# A nanobody interface with a bacteriophage protein

The starting design was a nanobody that sat with all three CDR loops against a bacteriophage protein from Pseudomonadota. All structures and binding effects were computed rather than measured.

Target: MKNVMVFFNRQQVVVVRVEDGTTTILREYPNGEETHLKIRYAGVHSLTGDHIEFCVAADREITSNEIVEAANKLLK

Starting design: QLQLVESGGGLVQAGGSMRLSCAASGTFSILWMGWHRQAPGKQRELVAKILDLGTEYDDSVKGRFTISRDNTKNTVYLQMNSLKVEDTAVYYCAALGFNGKLSTYWGQGTQVTVSS

Predicted starting complex, target first:
Amino acid sequence: MKNVMVFFNRQQVVVVRVEDGTTTILREYPNGEETHLKIRYAGVHSLTGDHIEFCVAADREITSNEIVEAANKLLK
Amino acid sequence: QLQLVESGGGLVQAGGSMRLSCAASGTFSILWMGWHRQAPGKQRELVAKILDLGTEYDDSVKGRFTISRDNTKNTVYLQMNSLKVEDTAVYYCAALGFNGKLSTYWGQGTQVTVSS
């Protein structure tokens, strides 16, 4: 099982827990259109020289700051 | 555990300058370091933070305050220029640390008082 931060339709970010082999997350826009958001690993470089990866699925580009802020709120 | 040791602060006249320092110690990964402030009767608010890819500032301090870090990467500074009475607050160093989990760590706080 893995936790995926989902950035979809400019809505508040949520975490979805999926099996490790899952590659996409199905989402539906308010107009009924469906999309398969690709699950990817997003890396964030720390000030101390480390690389930290998070699982994300998004319908737009996501900055490192957005990933870190979402993880800080949702992944404890 | 990540420890933050602040230095600087005190009394300064409006228009003056002051520099705050914060040294981080511990074995944690640090995702960002920065400064927050809390004026009497107000909520604690972000002033400035530094990440690997850049810096962020509250609009009220842009052009007057500069956050920077030492080449050793575990010490940050807040250079405060053109200080105003409304900058009066307790300033807290903060860091987001990672050791399997994310946690925010805070310094003890230092009083900055800007007199007219």
């Amino acid at each position: 099982m893995k936790n995926v931060m989902v950035f979809f339709n400019r809505q508040q970010v949520v975490v979805v827990r999926v099996e490790d082999g899952t590659t996409t997350i199905l989402r539906e826009y308010p107009n009924g259109e469906e999309t398969h958001l690709k699950i990817r690993y997003a890396g964030v470089h720390s000030l101390t020289g480390d690389h930290i990866e998070f699982c994300v699925a998004a319908d737009r580009e996501i900055t490192s700051n957005e990933i870190v802020e979402a993880a800080n709120k949702l992944l404890k | 555990q990540l420890q933050l040791v602040e230095s600087g602060g005190g009394l300064v006249q409006a228009g003056g300058s002051m520099r705050l320092s914060c040294a981080a110690s511990g074995t944690f990964s640090i995702l960002w370091m920065g400064w927050h402030r809390q004026a009497p009767g107000k909520q604690r608010e972000l002033v400035a933070k530094i990440l690997d890819l850049g810096t962020e500032y509250d609009d009220s301090v842009k052009g007057r305050f500069t956050i920077s870090r030492d080449n050793t990467k575990n010490t940050v500074y807040l250079q405060m220029n053109s200080l105003k009475v409304e900058d009066t607050a307790v300033y807290y160093c903060a860091a987001l640390g990672f050791n399997g989990k994310l946690s925010t760590y805070w310094g003890q706080g230092t009083q900055v008082t800007v007199s007219s």

Numbering is sequential along each chain, not by antibody convention. In CDR1, S29 hydrogen-bonded to target D50, I30 paired backbones with target L47, and L31 lay against target S46, I52 and V68. CDR2 met target H45, N65 and E69, while CDR3 covered target I52 and the helical residues A71 and N72. Each trial modified the best design so far, termed the reference.

## CDR2 and CDR3 along the target helix

Relative to the starting design, L53Q gave an equivalent predicted binder. Leucine had only grazed target S64, and glutamine rested against it more fully. The added contact brought no evident benefit, and the reference was unchanged.

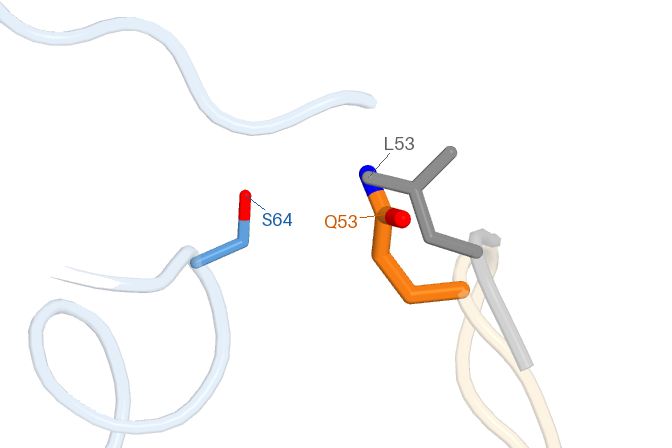
L53Q beside target S64, with the old side chain gray, the new one orange and the target blue. Here and below, any dashes link polar atoms that lie close in one sampled model; the text goes by what most predictions agree on, which may be fewer bonds.

The D52L and L102S substitutions together reduced predicted affinity and were not kept. In the reference, D52 touched target H45 and L102 covered target A71 and N72. The variant could not be placed reliably, so contacts could not explain the decline.

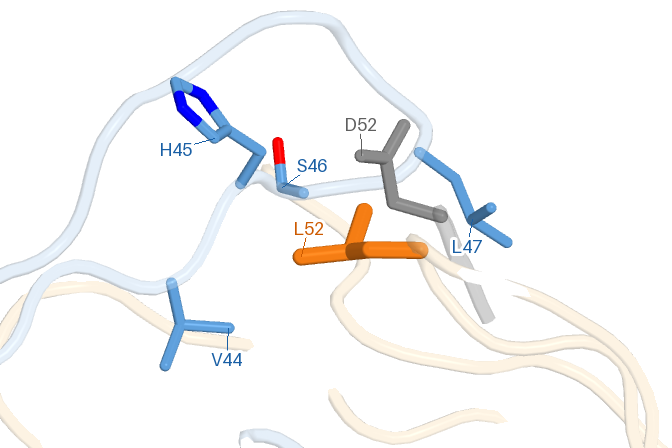
D52L laid onto the earlier pose, near target V44, H45, S46 and L47.

According to the prediction, the L102A variant bound better than the reference, which it replaced. Alanine gave up leucine's contacts with target A71 and N72 but formed a backbone hydrogen bond with target L75, while binder F98 reached target F54 and L75. The smaller side chain may have let CDR3 settle closer, outweighing contacts lost by binder L31 and K49.

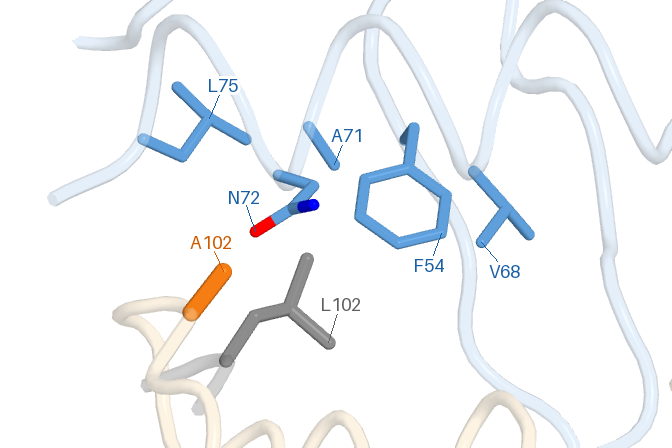
L102A among target F54, V68, A71, N72 and L75.

The binder with D52I was a stronger predicted hit and became the reference. Aspartate had leaned on target H45, whereas isoleucine fitted among target V44, S46, L47 and S64, its backbone bonding to target N65. This partly nonpolar site between strand and helix probably suited a branched hydrocarbon better than a carboxylate, which is costly to bury.

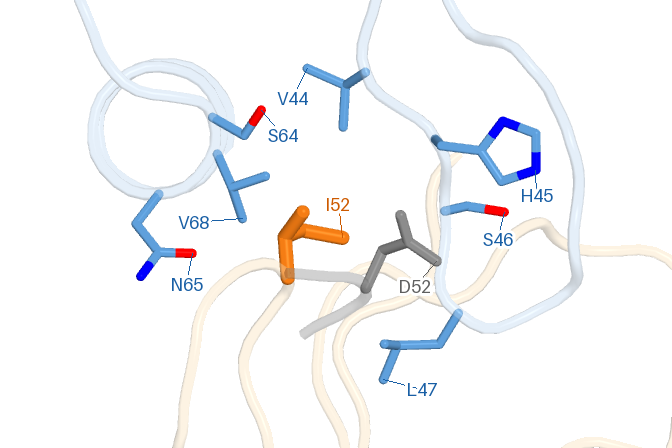
D52I with target V44 through L47, S64, N65 and V68.

The variant carrying S29Y and I52Y underperformed the reference in modelled binding. Y29 spread over target S46, D50 and I52 but lacked serine's hydrogen bond to D50. Y52 lay against target H45, S46 and G49, abandoning isoleucine's helix contacts. Either ring may have been too bulky, and neither was retained.

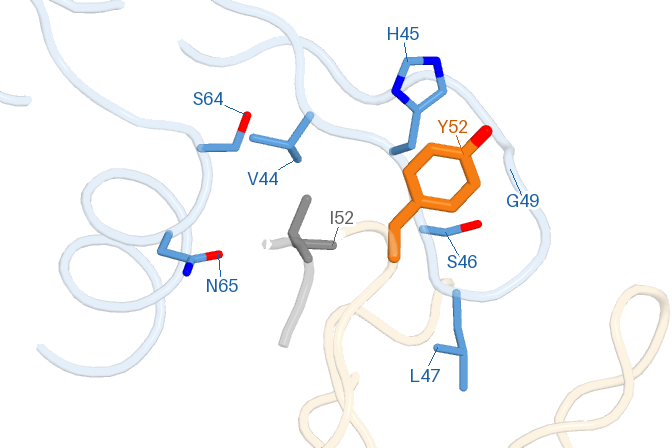
I52Y with target V44 through L47, G49, S64 and N65.

When A102W was set against the reference, its predicted binding was far inferior. Alanine had allowed a backbone bond to target L75, but tryptophan yielded no dependable pose. Crowding near the end of the helix was a plausible cause, though no contacts confirmed it.

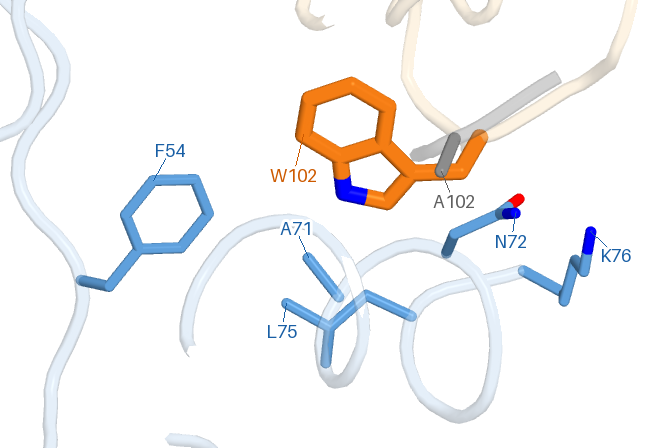
A102W laid onto the earlier pose, near target F54, A71, N72, L75 and K76.

## The helix face from N65 to N72

L31Y with L53K made the nanobody a far poorer predicted binder. The pose shifted as Y31 left target S46 and V68 for target I52, F54, A71, N72 and L75. K53 hydrogen-bonded to target N65 and N72 but lost leucine's packing, and binder I52 lost its backbone bond to N65. The new contacts apparently did not compensate for the displacement.

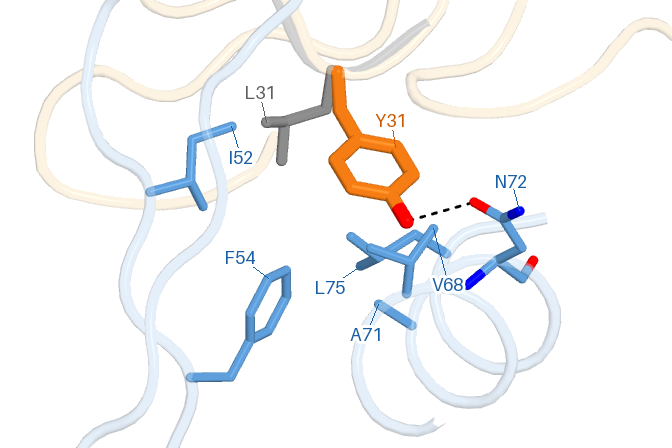
L31Y with the old binder laid onto the new pose, near target I52, F54, V68, A71, N72 and L75.

The L51S and L96N substitutions sharply reduced expected affinity. The leucines had rested on target N65 and N72, respectively, and the variant had no trustworthy placement. Smaller polar side chains may have covered the helix too thinly, although their effects could not be separated.

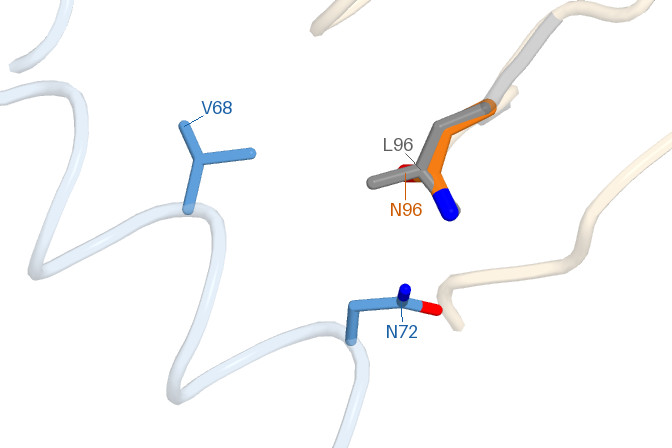
L96N laid onto the earlier pose, beside target V68 and N72.

The L96F variant was predicted to bind worse than the reference. Phenylalanine extended leucine's contact with target N72 to V68 and A71, while binder I50 lost touch with target L47. Contacts were mostly gained, so they did not readily explain the result.

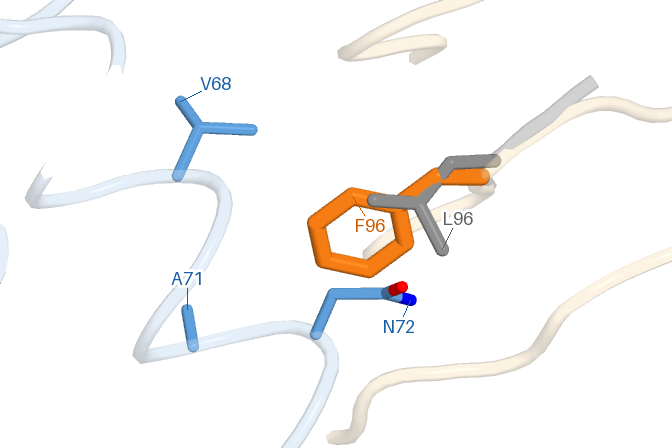
L96F against target V68, A71 and N72.

## CDR3, CDR2 and the ends of the helix

With A102G and S103E, the binder was a much weaker predicted hit. Glycine lost the backbone bond to target L75 and only brushed L75 and K76, while position 103 made no lasting contact before or after. Binder L31 and L51 also lost contacts with the helix. Either glycine's flexibility or the added charge could have unsettled the fit.

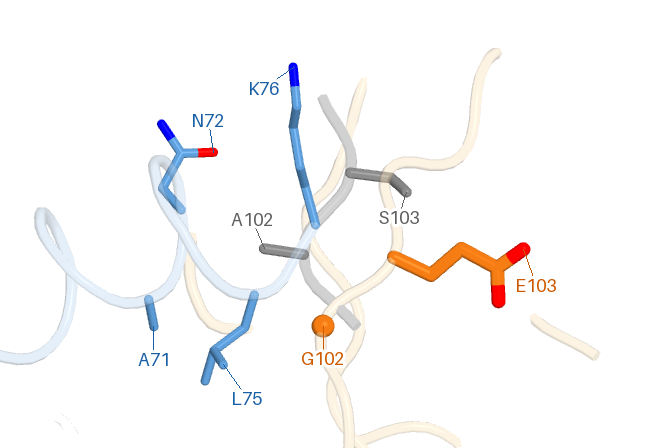
A102G and S103E near target A71, N72, L75 and K76.

The variant with L51F and S103K fell far short of the reference in computed binding. Phenylalanine touched target N65 as leucine had, and K103, like serine, found no stable partner. Binder I52, however, lost target V44 and its backbone bond to N65, suggesting that the neighbouring ring disturbed CDR2, although the lysine could have contributed.

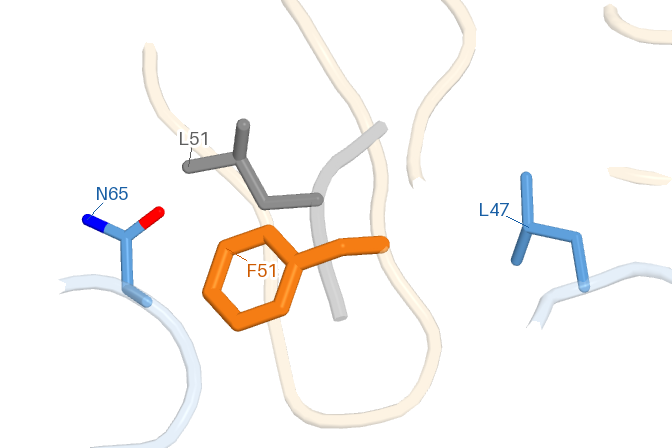
L51F beside target L47 and N65.

The combination of F98L and A102L, compared with a reference still carrying only L102A and D52I, showed superior predicted binding and was adopted. L98 kept target I52 but released F54. L102 traded the backbone bond for packing against target A71, L75 and K76, and binder W32 gained a hydrogen bond to target N72. Shrinking one side chain may have made room for enlarging the other.

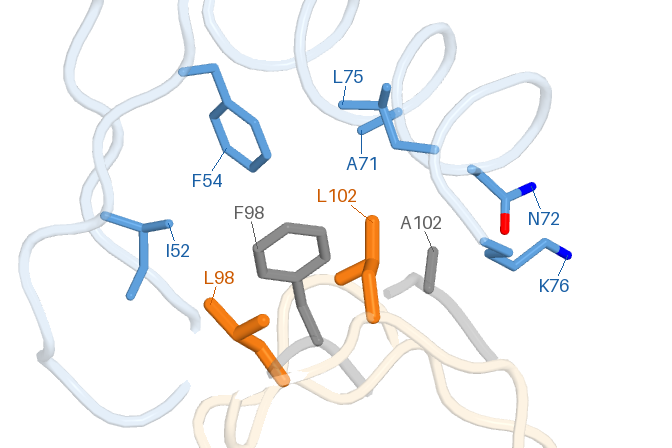
F98L and A102L with target I52, F54, A71, N72, L75 and K76.

Relative to this new reference, L102A gave a far poorer predicted binder, so leucine stayed. The side chain covering target A71, L75 and K76 was removed, and no reliable pose emerged. The same substitution had helped alongside F98, suggesting that alanine depended on that larger partner, although the two backgrounds also differed at binder position 52.

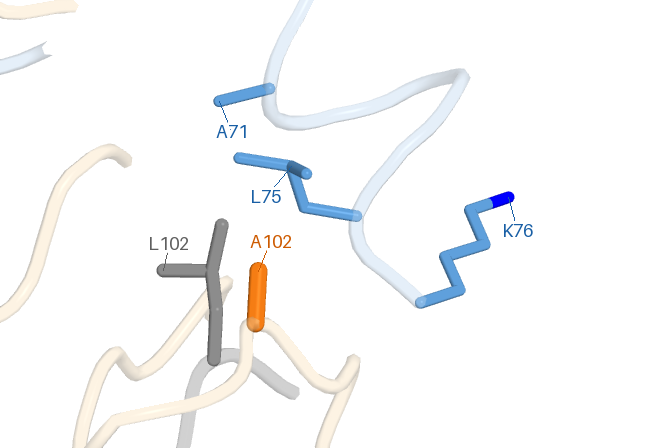
L102A near target A71, L75 and K76.

The L51K and L53Q substitutions enhanced predicted affinity, and both were carried forward. Lysine preserved the packing against target N65, while glutamine kept the backbone bond to it but shed leucine's packing on S64 and N65. Binder I52 gained target S46 and lost V68, and binder K49 lost its salt bridge to target E69. Long polar side chains may suit this polar end of the helix, but the contacts did not clearly explain the gain.

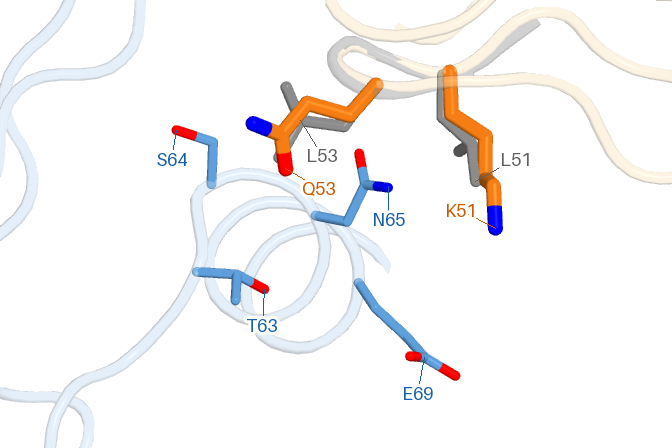
L51K and L53Q beside target T63, S64, N65 and E69.

## CDR1 and the target strands

According to the prediction, the variant with L31E and M33I bound far worse than the reference. L31 had nestled among target S46, I52 and V68, whereas M33 only skimmed target L47. No credible pose was obtained. Burying a charge at position 31 was a plausible penalty, but neither substitution was tested alone.

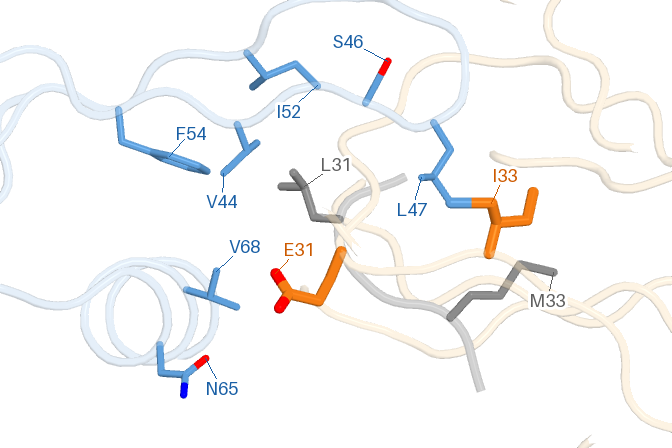
L31E and M33I near target V44, S46, L47, I52, F54, N65 and V68.

The binder with S29T and L102F was a weaker predicted hit than the reference. Threonine reproduced serine's contacts, including the hydrogen bond to target D50. F102 kept target A71 but exchanged K76 for F54 and N72, and binder L96 also lost K76. These changes pointed to the ring as the likelier cause without establishing it.

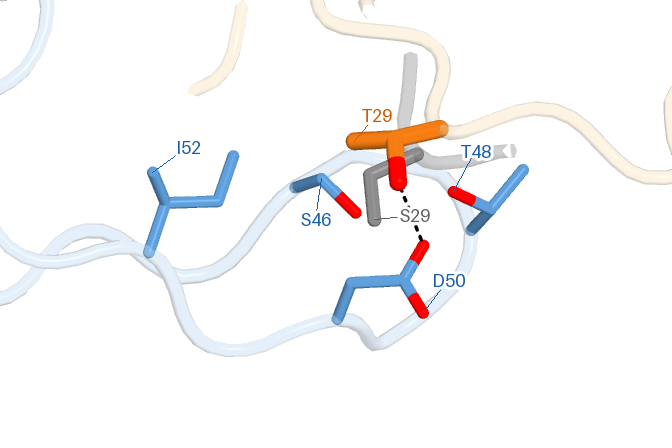
S29T with target S46, T48, D50 and I52.

## The interface as a whole

The best design carried L51K, D52I, L53Q and F98L, with position 102 returned to leucine. It was predicted to bind far better than the starting design, through a confidently modelled interface.

Final design: QLQLVESGGGLVQAGGSMRLSCAASGTFSILWMGWHRQAPGKQRELVAKIKIQGTEYDDSVKGRFTISRDNTKNTVYLQMNSLKVEDTAVYYCAALGLNGKLSTYWGQGTQVTVSS

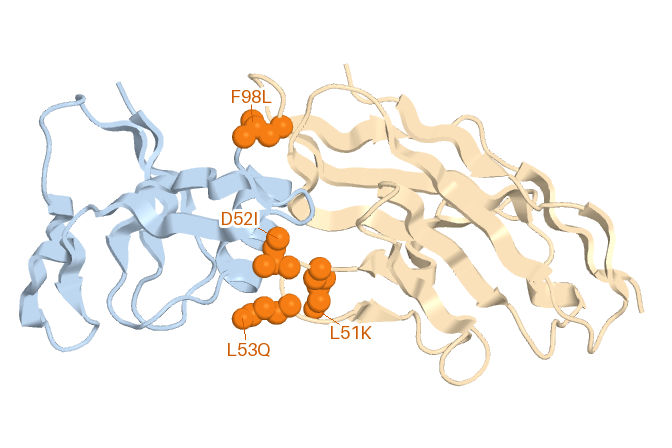
The final complex, with the target pale blue, the binder pale orange and the side chains differing from the start as orange spheres.

The predictions favored moderately sized aliphatic side chains at the core: binder I52 between target L47 and the helix, L31 against target I52 and V68, and L96 over target N72. Positions 98 and 102 appeared coupled, faring best as a pair of leucines spanning target I52, A71 and K76. Around this core, the preferred design kept S29 bonded to target D50 and the I30 backbone paired with target L47, and placed the long polar K51 and Q53 beside target N65.

Every variant introducing an aromatic ring, at binder position 29, 31, 51, 52, 96 or 102, was predicted to bind worse, although most carried a second substitution. Combinations placing a charge at 31 or 103, or small polar residues at 51, 96 or 102, were also disfavored. Overall, the predictions favored a close aliphatic fit that preserved the CDR1 and CDR2 backbone hydrogen bonds over bulk that merely reached more of the target.